The binder, a nanobody, covers a stretch of loops and neighbouring helices on a thioredoxin family protein from Azovibrio restrictus. This surface combines exposed aromatic rings with several acidic side chains. All structures and outcomes described here are model predictions, not experimental measurements.

Target sequence: MDACSAPPRFRVFCLCAEWCATCREFQPLFERVAARHDQVDFHWVDVETHGDWADALDIETFPTLAVFQDELVLHYGPTYPKELVYVRTLETLLALDAEAARAYVDQDPQRLAWQQAADVEALRGYGRQLAAG

Starting nanobody: QVQLQESGGGLVQAGGSLRLSCAASGSTSSIYTMGWYRQAPGKEREQVAGIRRRGRTKYADSVKGRFTISRDNDTVYLQMNSLKPEDTAVYYCAAREPGTYEGPEPTYYWGQGTQVTVSS

Co-folded model of the target and the binder:
Amino acid sequence: MDACSAPPRFRVFCLCAEWCATCREFQPLFERVAARHDQVDFHWVDVETHGDWADALDIETFPTLAVFQDELVLHYGPTYPKELVYVRTLETLLALDAEAARAYVDQDPQRLAWQQAADVEALRGYGRQLAAG
Amino acid sequence: QVQLQESGGGLVQAGGSLRLSCAASGSTSSIYTMGWYRQAPGKEREQVAGIRRRGRTKYADSVKGRFTISRDNDTVYLQMNSLKPEDTAVYYCAAREPGTYEGPEPTYYWGQGTQVTVSS
Repeated sequence: MDACSAPPRFRVFCLCAEWCATCREFQPLFERVAARHDQVDFHWVDVETHGDWADALDIETFPTLAVFQDELVLHYGPTYPKELVYVRTLETLLALDAEAARAYVDQDPQRLAWQQAADVEALRGYGRQLAAG
Repeated sequence: QVQLQESGGGLVQAGGSLRLSCAASGSTSSIYTMGWYRQAPGKEREQVAGIRRRGRTKYADSVKGRFTISRDNDTVYLQMNSLKPEDTAVYYCAAREPGTYEGPEPTYYWGQGTQVTVSS
């Protein structure tokens, strides 16, 4: 019996800090793109002000983008703050169905390594909290 | 440009204490993490302790329970208690700016180092 017929759910996090000029410049673009994808959960996370779970993150680069399809992380790392590049990259990921997303992860050792990263697990926990509420 | 000035090193008997301090000056608005590294002769430089702007700390296993890092704006302190001869090293203050898309590697700034010598 096929238990998985629903389309996958996407969540997008941008990890940033208010003192970072690049973050302040990127935020309006992030919000405009979010408004165009009302079926995707976008979350702007200020690592200085979000609760204890964000304190566990060891962010080396701002802005950092995390894109999830359900529990599978498709991207975790820097994002280029120019509209054409950001939108094209993001929308390519959002077009992946569950099978394609799994293959996309499996073909790249870095993407496989992200699945085991402590920072990614912290984000998964936060995402589960948001879904439960 | 960020400059770091360490102070507080010196010679101390085993079991004793020292307090290091490091003041950052210059363009410090982007400094996210500050901390201390050490390097003993013939060994690689290792992180001893780090602290973020919001105060989250981390420590090397070898110093947990004995060393305490703290931060007041752009000045960072390392309280070193129960010192052992193995703690003998040059201690370096470090400050880290996060990377961006165009330069994703963080930028590190280093002090000149301060010698800590623990005699038996």

Residues are numbered sequentially along each chain, without antibody numbering, and substitutions always refer to the binder.

In the starting design, which is the first lead, Tyr32 of CDR1 lies against target Trp19, Val47 and Phe62. Arginines in CDR2 reach the target around Glu48 and Asp55. In CDR3, Pro98 rests on target Trp19 and Phe62, Gly99 forms backbone hydrogen bonds with target Glu60 and Phe62, and Tyr101 meets target Tyr80 and Pro81.

## Variant 1

What does Y32L/R54K/P106H, one substitution in each CDR, do to the starting design?

Result: The modelled interaction gets stronger, and this variant becomes the current lead. Leu32 keeps the tyrosine's contacts with target Trp19 and Phe62 but trades Val47 for Glu60. Lys54 still lies against target Glu48, without the arginine's hydrogen bond to its backbone. His106 gives up the proline's contact with target Glu60.

Binder Arg52 leaves target Asp55 and Leu57 for a salt bridge with Asp58 and a hydrogen bond to the Ile59 backbone, while binder Arg96 gains a salt bridge with target Glu60. This rearranged charge pairing may explain the gain.

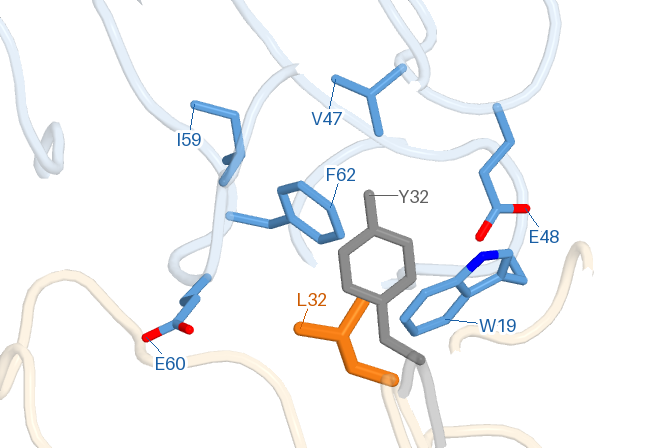
Y32L near target Trp19, Glu60 and Phe62, with the old side chain gray, the new one orange and target residues blue. The close-ups each come from a single predicted structure, whose polar contacts are dashed; a bond that most other predictions lack is treated as absent in the text.

## Variant 2

How does the lead respond to S30N in CDR1 with R96K in CDR3?

Result: Computed binding goes up, and both substitutions are carried forward. Asn30, like the serine, only grazes target Trp19. Lys96 keeps the salt bridge to target Glu60, though it no longer packs there. Binder Arg52 adds a salt bridge with target Glu48, and binder Arg56 loses touch with target Ala56. These small shifts do not reveal which substitution helps.

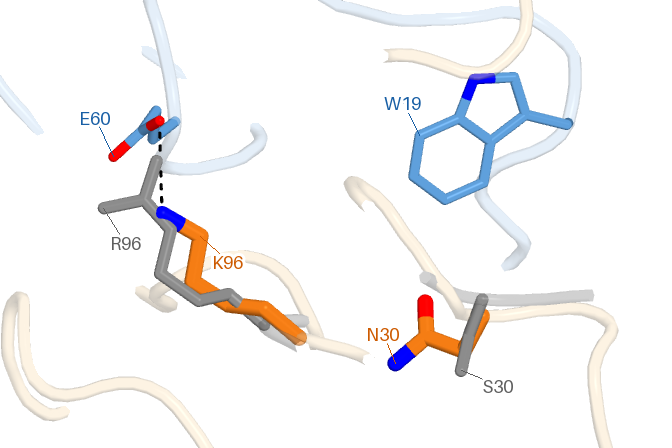
R96K and S30N with target Trp19 and Glu60.

## Variant 3

What happens with L32F/R53F/G99A, which adds two rings and a methyl group?

Result: The variant is predicted to bind far more weakly, and the lead stands. The model cannot place it confidently, so only the old contacts offer clues. Binder Leu32 and Arg53 both lie on target Trp19, where two rigid rings might crowd each other. Ala99 also alters the residue that pairs with the target backbone.

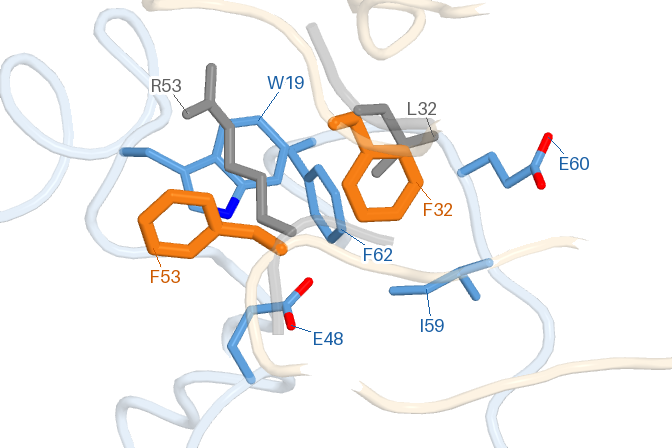
L32F and R53F around target Trp19, Glu48 and Phe62.

## Variant 4

How does L32V/R56Y/G99I fare?

Result: Computed binding drops sharply, with no reliable pose, so none of these is kept. Valine has less reach toward target Trp19 than leucine, and tyrosine cannot reproduce binder Arg56's salt bridge with target Asp58. Isoleucine branches close to the backbone, which might disturb the pairing with target Glu60 and Phe62.

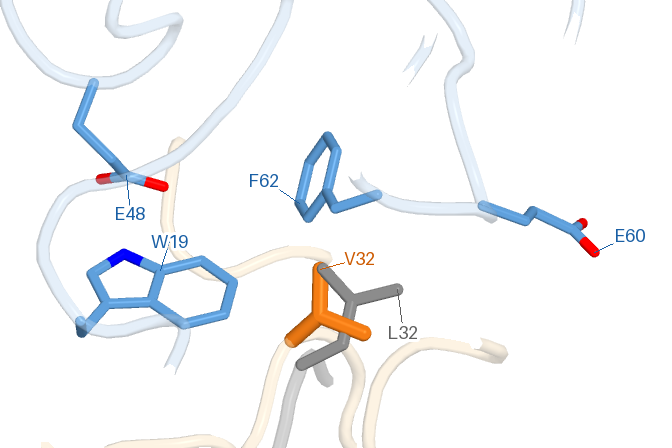
L32V beside target Trp19, Glu60 and Phe62.

## Variant 5

What follows when N30S/L32Y restores the starting CDR1?

Result: The modelled interaction gets weaker, and Asn30 and Leu32 stay in the lead. Ser30 now rests on target Trp19, while Tyr32 touches Trp19 and Phe62 but misses Glu60. Binder Arg53 takes over the salt bridge to target Glu48 from Arg52, which regains its hydrogen bonds to the target backbone at Asp55 and Leu57. Those bonds accompanied Tyr32 at the start too, suggesting that position 32 influences how CDR2 sits.

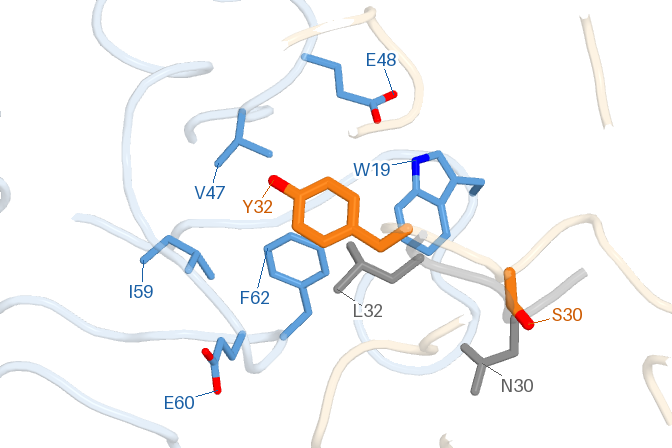
L32Y and N30S near target Trp19, Glu60 and Phe62.

## Variant 6

What comes of K54I/K58H/G99R, which removes two lysines from the CDR2 region and adds an arginine to CDR3?

Result: This variant is predicted to bind more tightly and takes over as the current lead. Arg99 preserves the glycine's backbone pairing and adds packing and a hydrogen bond with target Thr61. Ile54 stays against target Glu48 but loses the lysine's salt bridge to Glu18. His58 likewise gives up a salt bridge to target Asp58.

Elsewhere, binder Asn30 hydrogen bonds to the backbone of target Ala21, binder Thr100 meets target Thr22, and binder Arg56 pairs with target Asp55. Binder Leu32 slips off target Phe62. Arginine's long chain and polar tip plausibly suit Thr61, although all three substitutions arrive together.

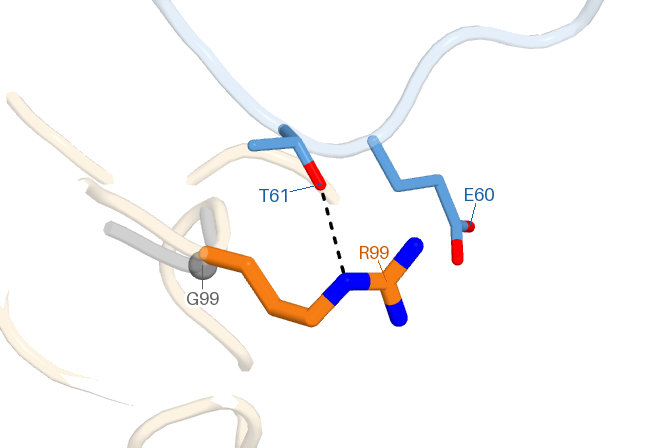
G99R alongside target Glu60 and Thr61.

## Variant 7

What is the effect of I54K in CDR2 with G103N in CDR3?

Result: Computed binding is essentially unchanged, and the lead stays. Lys54 lies against target Glu48 as isoleucine does, and neither residue at binder position 103 makes a lasting contact. Binder Leu32 regains target Phe62, and binder Tyr101 shifts from target Thr22 toward Pro78 and Thr79. The contacts of binder Asn30 with target Ala21 and binder Thr100 with target Thr22 disappear, so they seem replaceable. Position 54 apparently needs no charge.

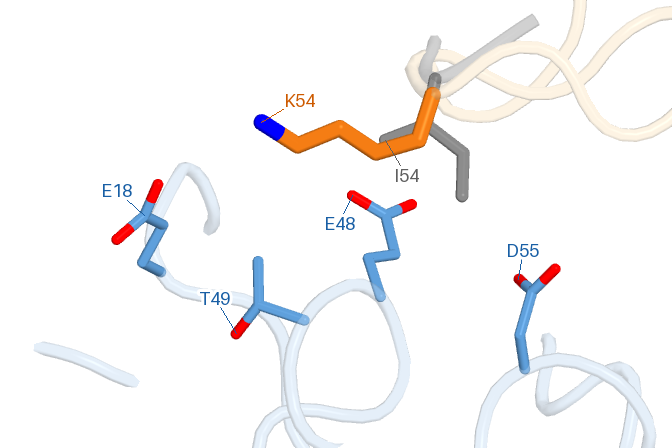
I54K near target Glu18, Glu48 and Asp55.

## Variant 8

What does R56S in CDR2 do together with T100I in CDR3?

Result: The modelled interaction gets much weaker, leaving no dependable placement, and the variant is set aside. Serine is too short and lacks the charge to copy Arg56, which packs, hydrogen bonds and forms a salt bridge with target Asp55. Isoleucine replaces a small polar side chain beside target Thr22 with a larger, oily one. Either could be responsible.

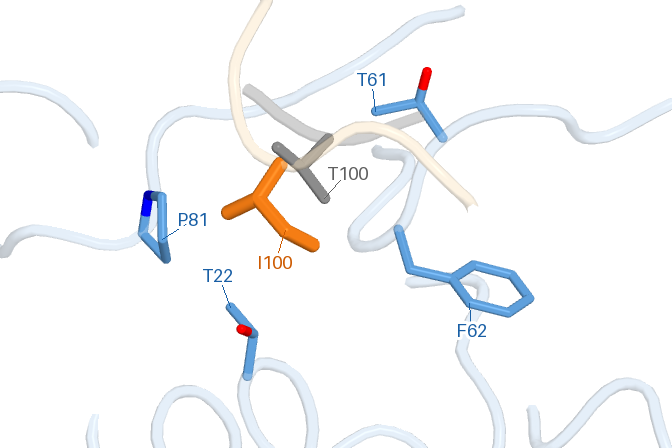
T100I among target Thr22, Thr61, Phe62 and Pro81.

## Variant 9

How does the interface take L32I/Y101F/H106Y?

Result: Computed binding falls steeply, the pose becomes uncertain, and the lead is retained. Ile32 moves the branch point of the side chain facing target Trp19. Phe101 removes the hydroxyl from a ring lying against target Thr22, Tyr80 and Pro81. In the current lead, His106 packs and hydrogen bonds with target Glu60, an arrangement the longer tyrosine may not fit.

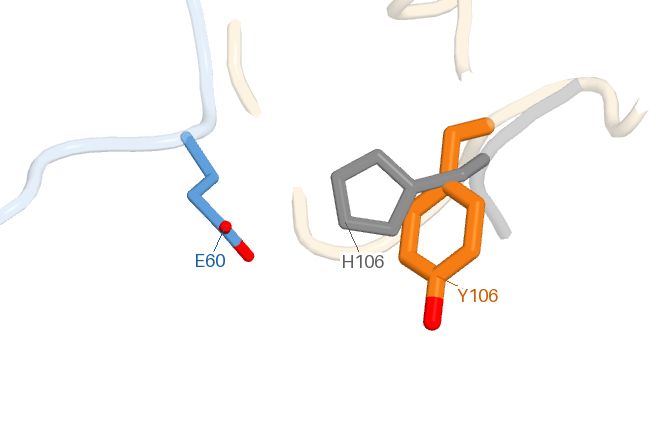
H106Y by target Glu60, with the variant laid onto the earlier design's pose.

## Variant 10

What if R52Y/H106R takes an arginine from CDR2 and places one in CDR3?

Result: Much weaker binding is predicted, with no trustworthy pose, and neither substitution is adopted. Tyrosine cannot replace Arg52's salt bridge to target Asp58 and may also miss its hydrogen bond to the Ile59 backbone. Arg106 could in principle pair with target Glu60, but binder Lys96 already does. The placement of charge may matter more than its total.

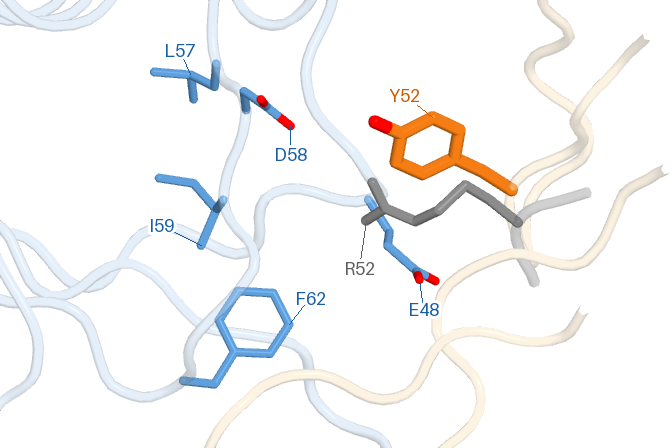
R52Y near target Glu48, Asp58 and Ile59.

## Variant 11

How does N30K/I31V in CDR1 combine with I54F in CDR2?

Result: Computed binding goes far down, so the lead holds. No convincing complex emerges. Lys30 replaces the amide that hydrogen bonds to the backbone of target Ala21, and Val31 trims a residue that only brushes target Trp19. Phe54 may be too bulky beside target Glu48, where more slender side chains fit.

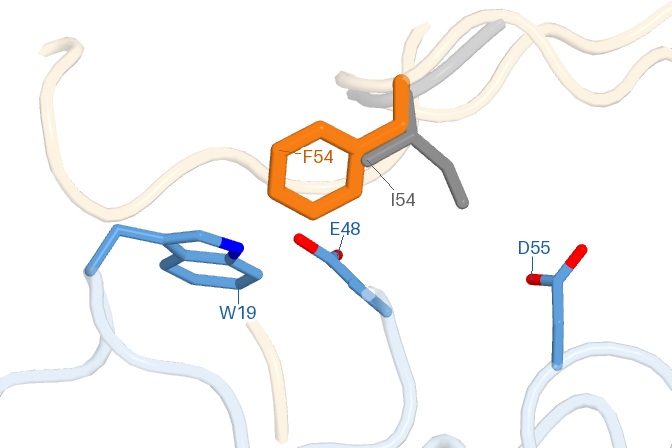
I54F near target Trp19, Glu48 and Asp55, with the variant laid onto the earlier design's pose.

## Variant 12

What happens when R56K/P98R/Y101H alters three interface residues?

Result: The modelled interaction weakens greatly and the binder's position is unresolved, so the variant is dropped. Lys56 keeps the charge facing target Asp55 but has fewer hydrogen bond donors. Arg98 removes a compact ring from target Trp19 and Phe62 and may loosen CDR3. His101 offers less surface to target Tyr80 and Pro81.

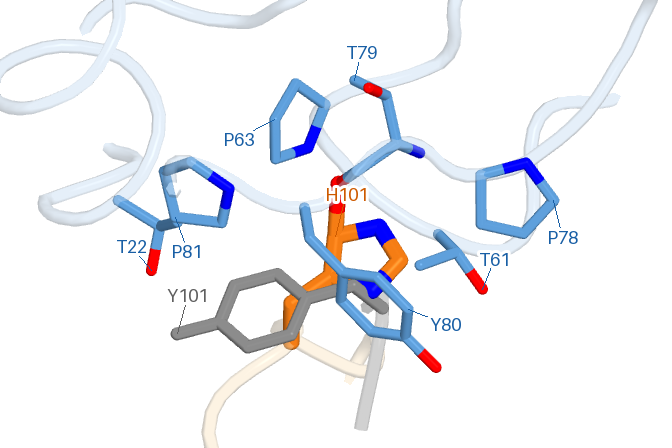
Y101H near target Thr22, Tyr80 and Pro81.

## Variant 13

What does R99G/T107H, both in CDR3, do to the lead?

Result: The variant is predicted to bind more weakly, and Arg99 stays. Glycine maintains the backbone pairing but loses target Thr61. The contacts of binder Asn30 with target Ala21 and binder Thr100 with target Thr22 also go, as does binder Arg56's salt bridge with target Asp55. All of these arrived with Arg99. Since neither residue at position 107 steadily touches the target, losing the arginine is the likelier cause.

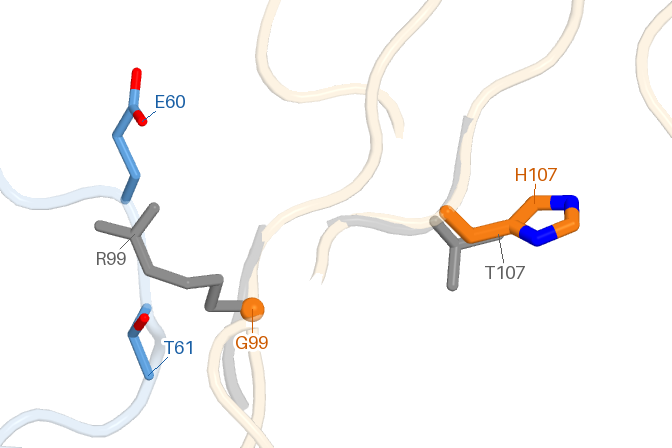
R99G and T107H with target Glu60 and Thr61.

## Variant 14

How do the conservative CDR3 substitutions R99K/T100S fare?

Result: Computed binding goes down by a large margin, leaving the lead in place. Lys99 retains the backbone pairing and packs against target Thr61, but lacks the hydrogen bond to it. Ser100 leaves target Thr22 and only skims Thr61 and Phe62. Binder Tyr101 also loses target Thr22, and binder Asn30 loses target Ala21. Because even glycine at 99 accompanies a smaller decline, the missing hydrogen bond seems insufficient to explain this one, and T100S may contribute.

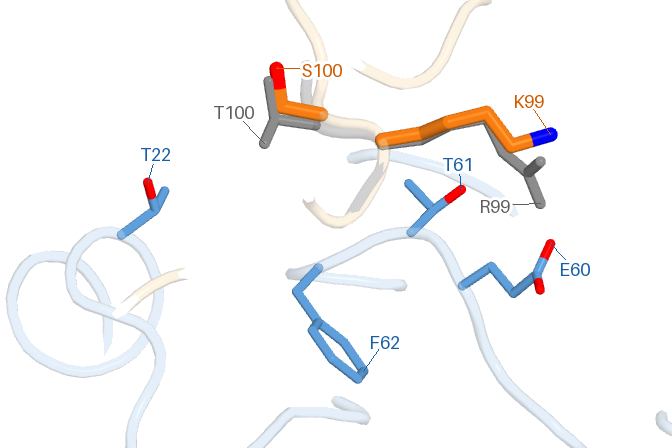
R99K and T100S near target Thr22, Thr61 and Phe62.

## Variant 15

What is the effect of enlarging two CDR1 side chains with S29I/N30R?

Result: The modelled interaction is far weaker, without a settled pose, and the lead is unchanged. Binder Ser29 has only glancing contact with target Trp19, while binder Asn30 reaches the backbone of target Ala21. This edge may lack room for larger residues, but the old contacts do not establish that.

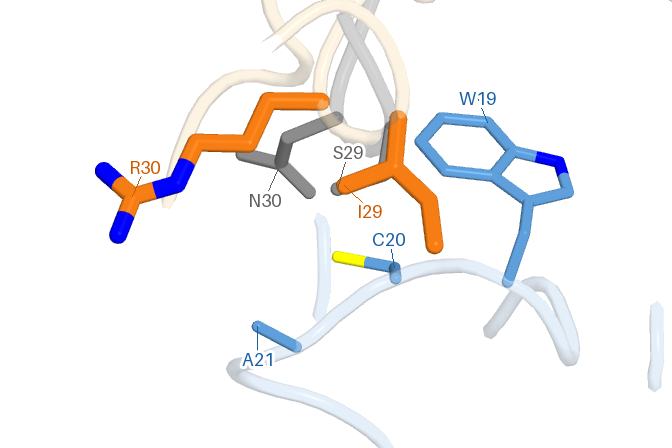
N30R and S29I by target Trp19, Cys20 and Ala21, with the variant laid onto the earlier design's pose.

## Variant 16

What comes of trimming three side chains with I31V/L32V/Y101F?

Result: Predicted binding weakens sharply, no pose is convincing, and the variant is not kept. The valines may cover target Trp19 less well, while Phe101 again lacks the hydroxyl of the tyrosine near target Thr22, Tyr80 and Pro81. Each substitution has appeared in another much weaker variant, but never alone.

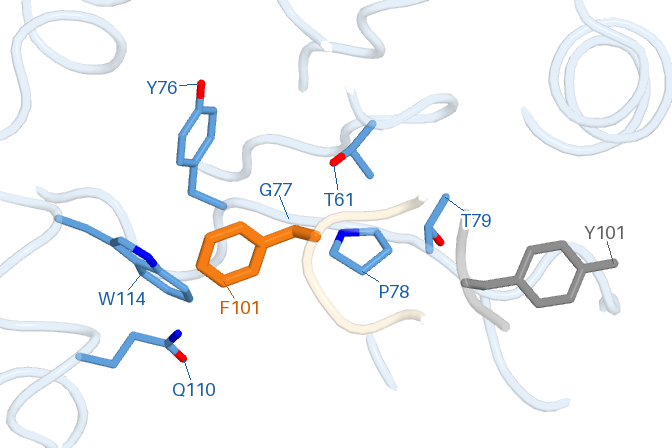
Y101F near target Thr61, Pro78 and Thr79, with the variant laid onto the earlier design's pose.

## Variant 17

How does the lead respond to R53S in CDR2 with T100S in CDR3?

Result: Computed binding goes down heavily, with no secure placement, so both are discarded. Serine cannot lie across target Trp19 as arginine does, and Ser100 loses a methyl group beside target Thr22. Every variant that changes Thr100 is predicted to be much weaker, though each also replaces an arginine.

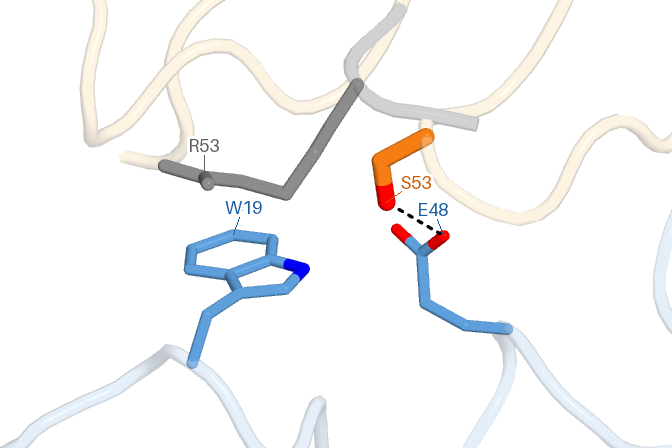
R53S beside target Trp19 and Glu48.

## The overall best design

Variant 6 is the best design, carrying S30N/Y32L/R54I/K58H/R96K/G99R/P106H relative to the start. It is predicted to bind far more tightly than the starting nanobody, with moderate confidence in the modelled interface.

Final sequence: QVQLQESGGGLVQAGGSLRLSCAASGSTSNILTMGWYRQAPGKEREQVAGIRRIGRTHYADSVKGRFTISRDNDTVYLQMNSLKPEDTAVYYCAAKEPRTYEGPEHTYYWGQGTQVTVSS

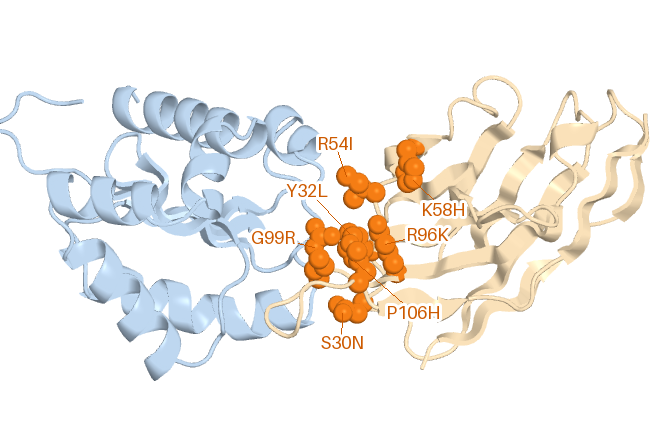
The whole final complex, with the target pale blue, the binder pale orange and side chains that differ from the start as orange spheres.

## What this target wants from a binder

Since substitutions were always combined, these preferences are inferences. Over target Trp19 and Phe62, the predictions favor close packing: binder Leu32 and Arg53 on the tryptophan, and Pro98 on both rings. Along the acidic stretch they favor well placed positive charges, with binder Arg52 at target Asp58, Arg56 at target Asp55 and Lys96 at target Glu60, supported by His106.

At binder position 99 they favor arginine, which pairs with the target backbone while engaging Thr61. Beside it, they favor keeping Thr100 against target Thr22 and Tyr101 against target Tyr80 and Pro81. Position 54 accepts isoleucine or lysine.

The predictions argue against combinations that replace Arg52, Arg53 or Arg56, put aromatic or beta-branched residues at 32, add long basic side chains at 30, or disturb Pro98 through Tyr101, even conservatively.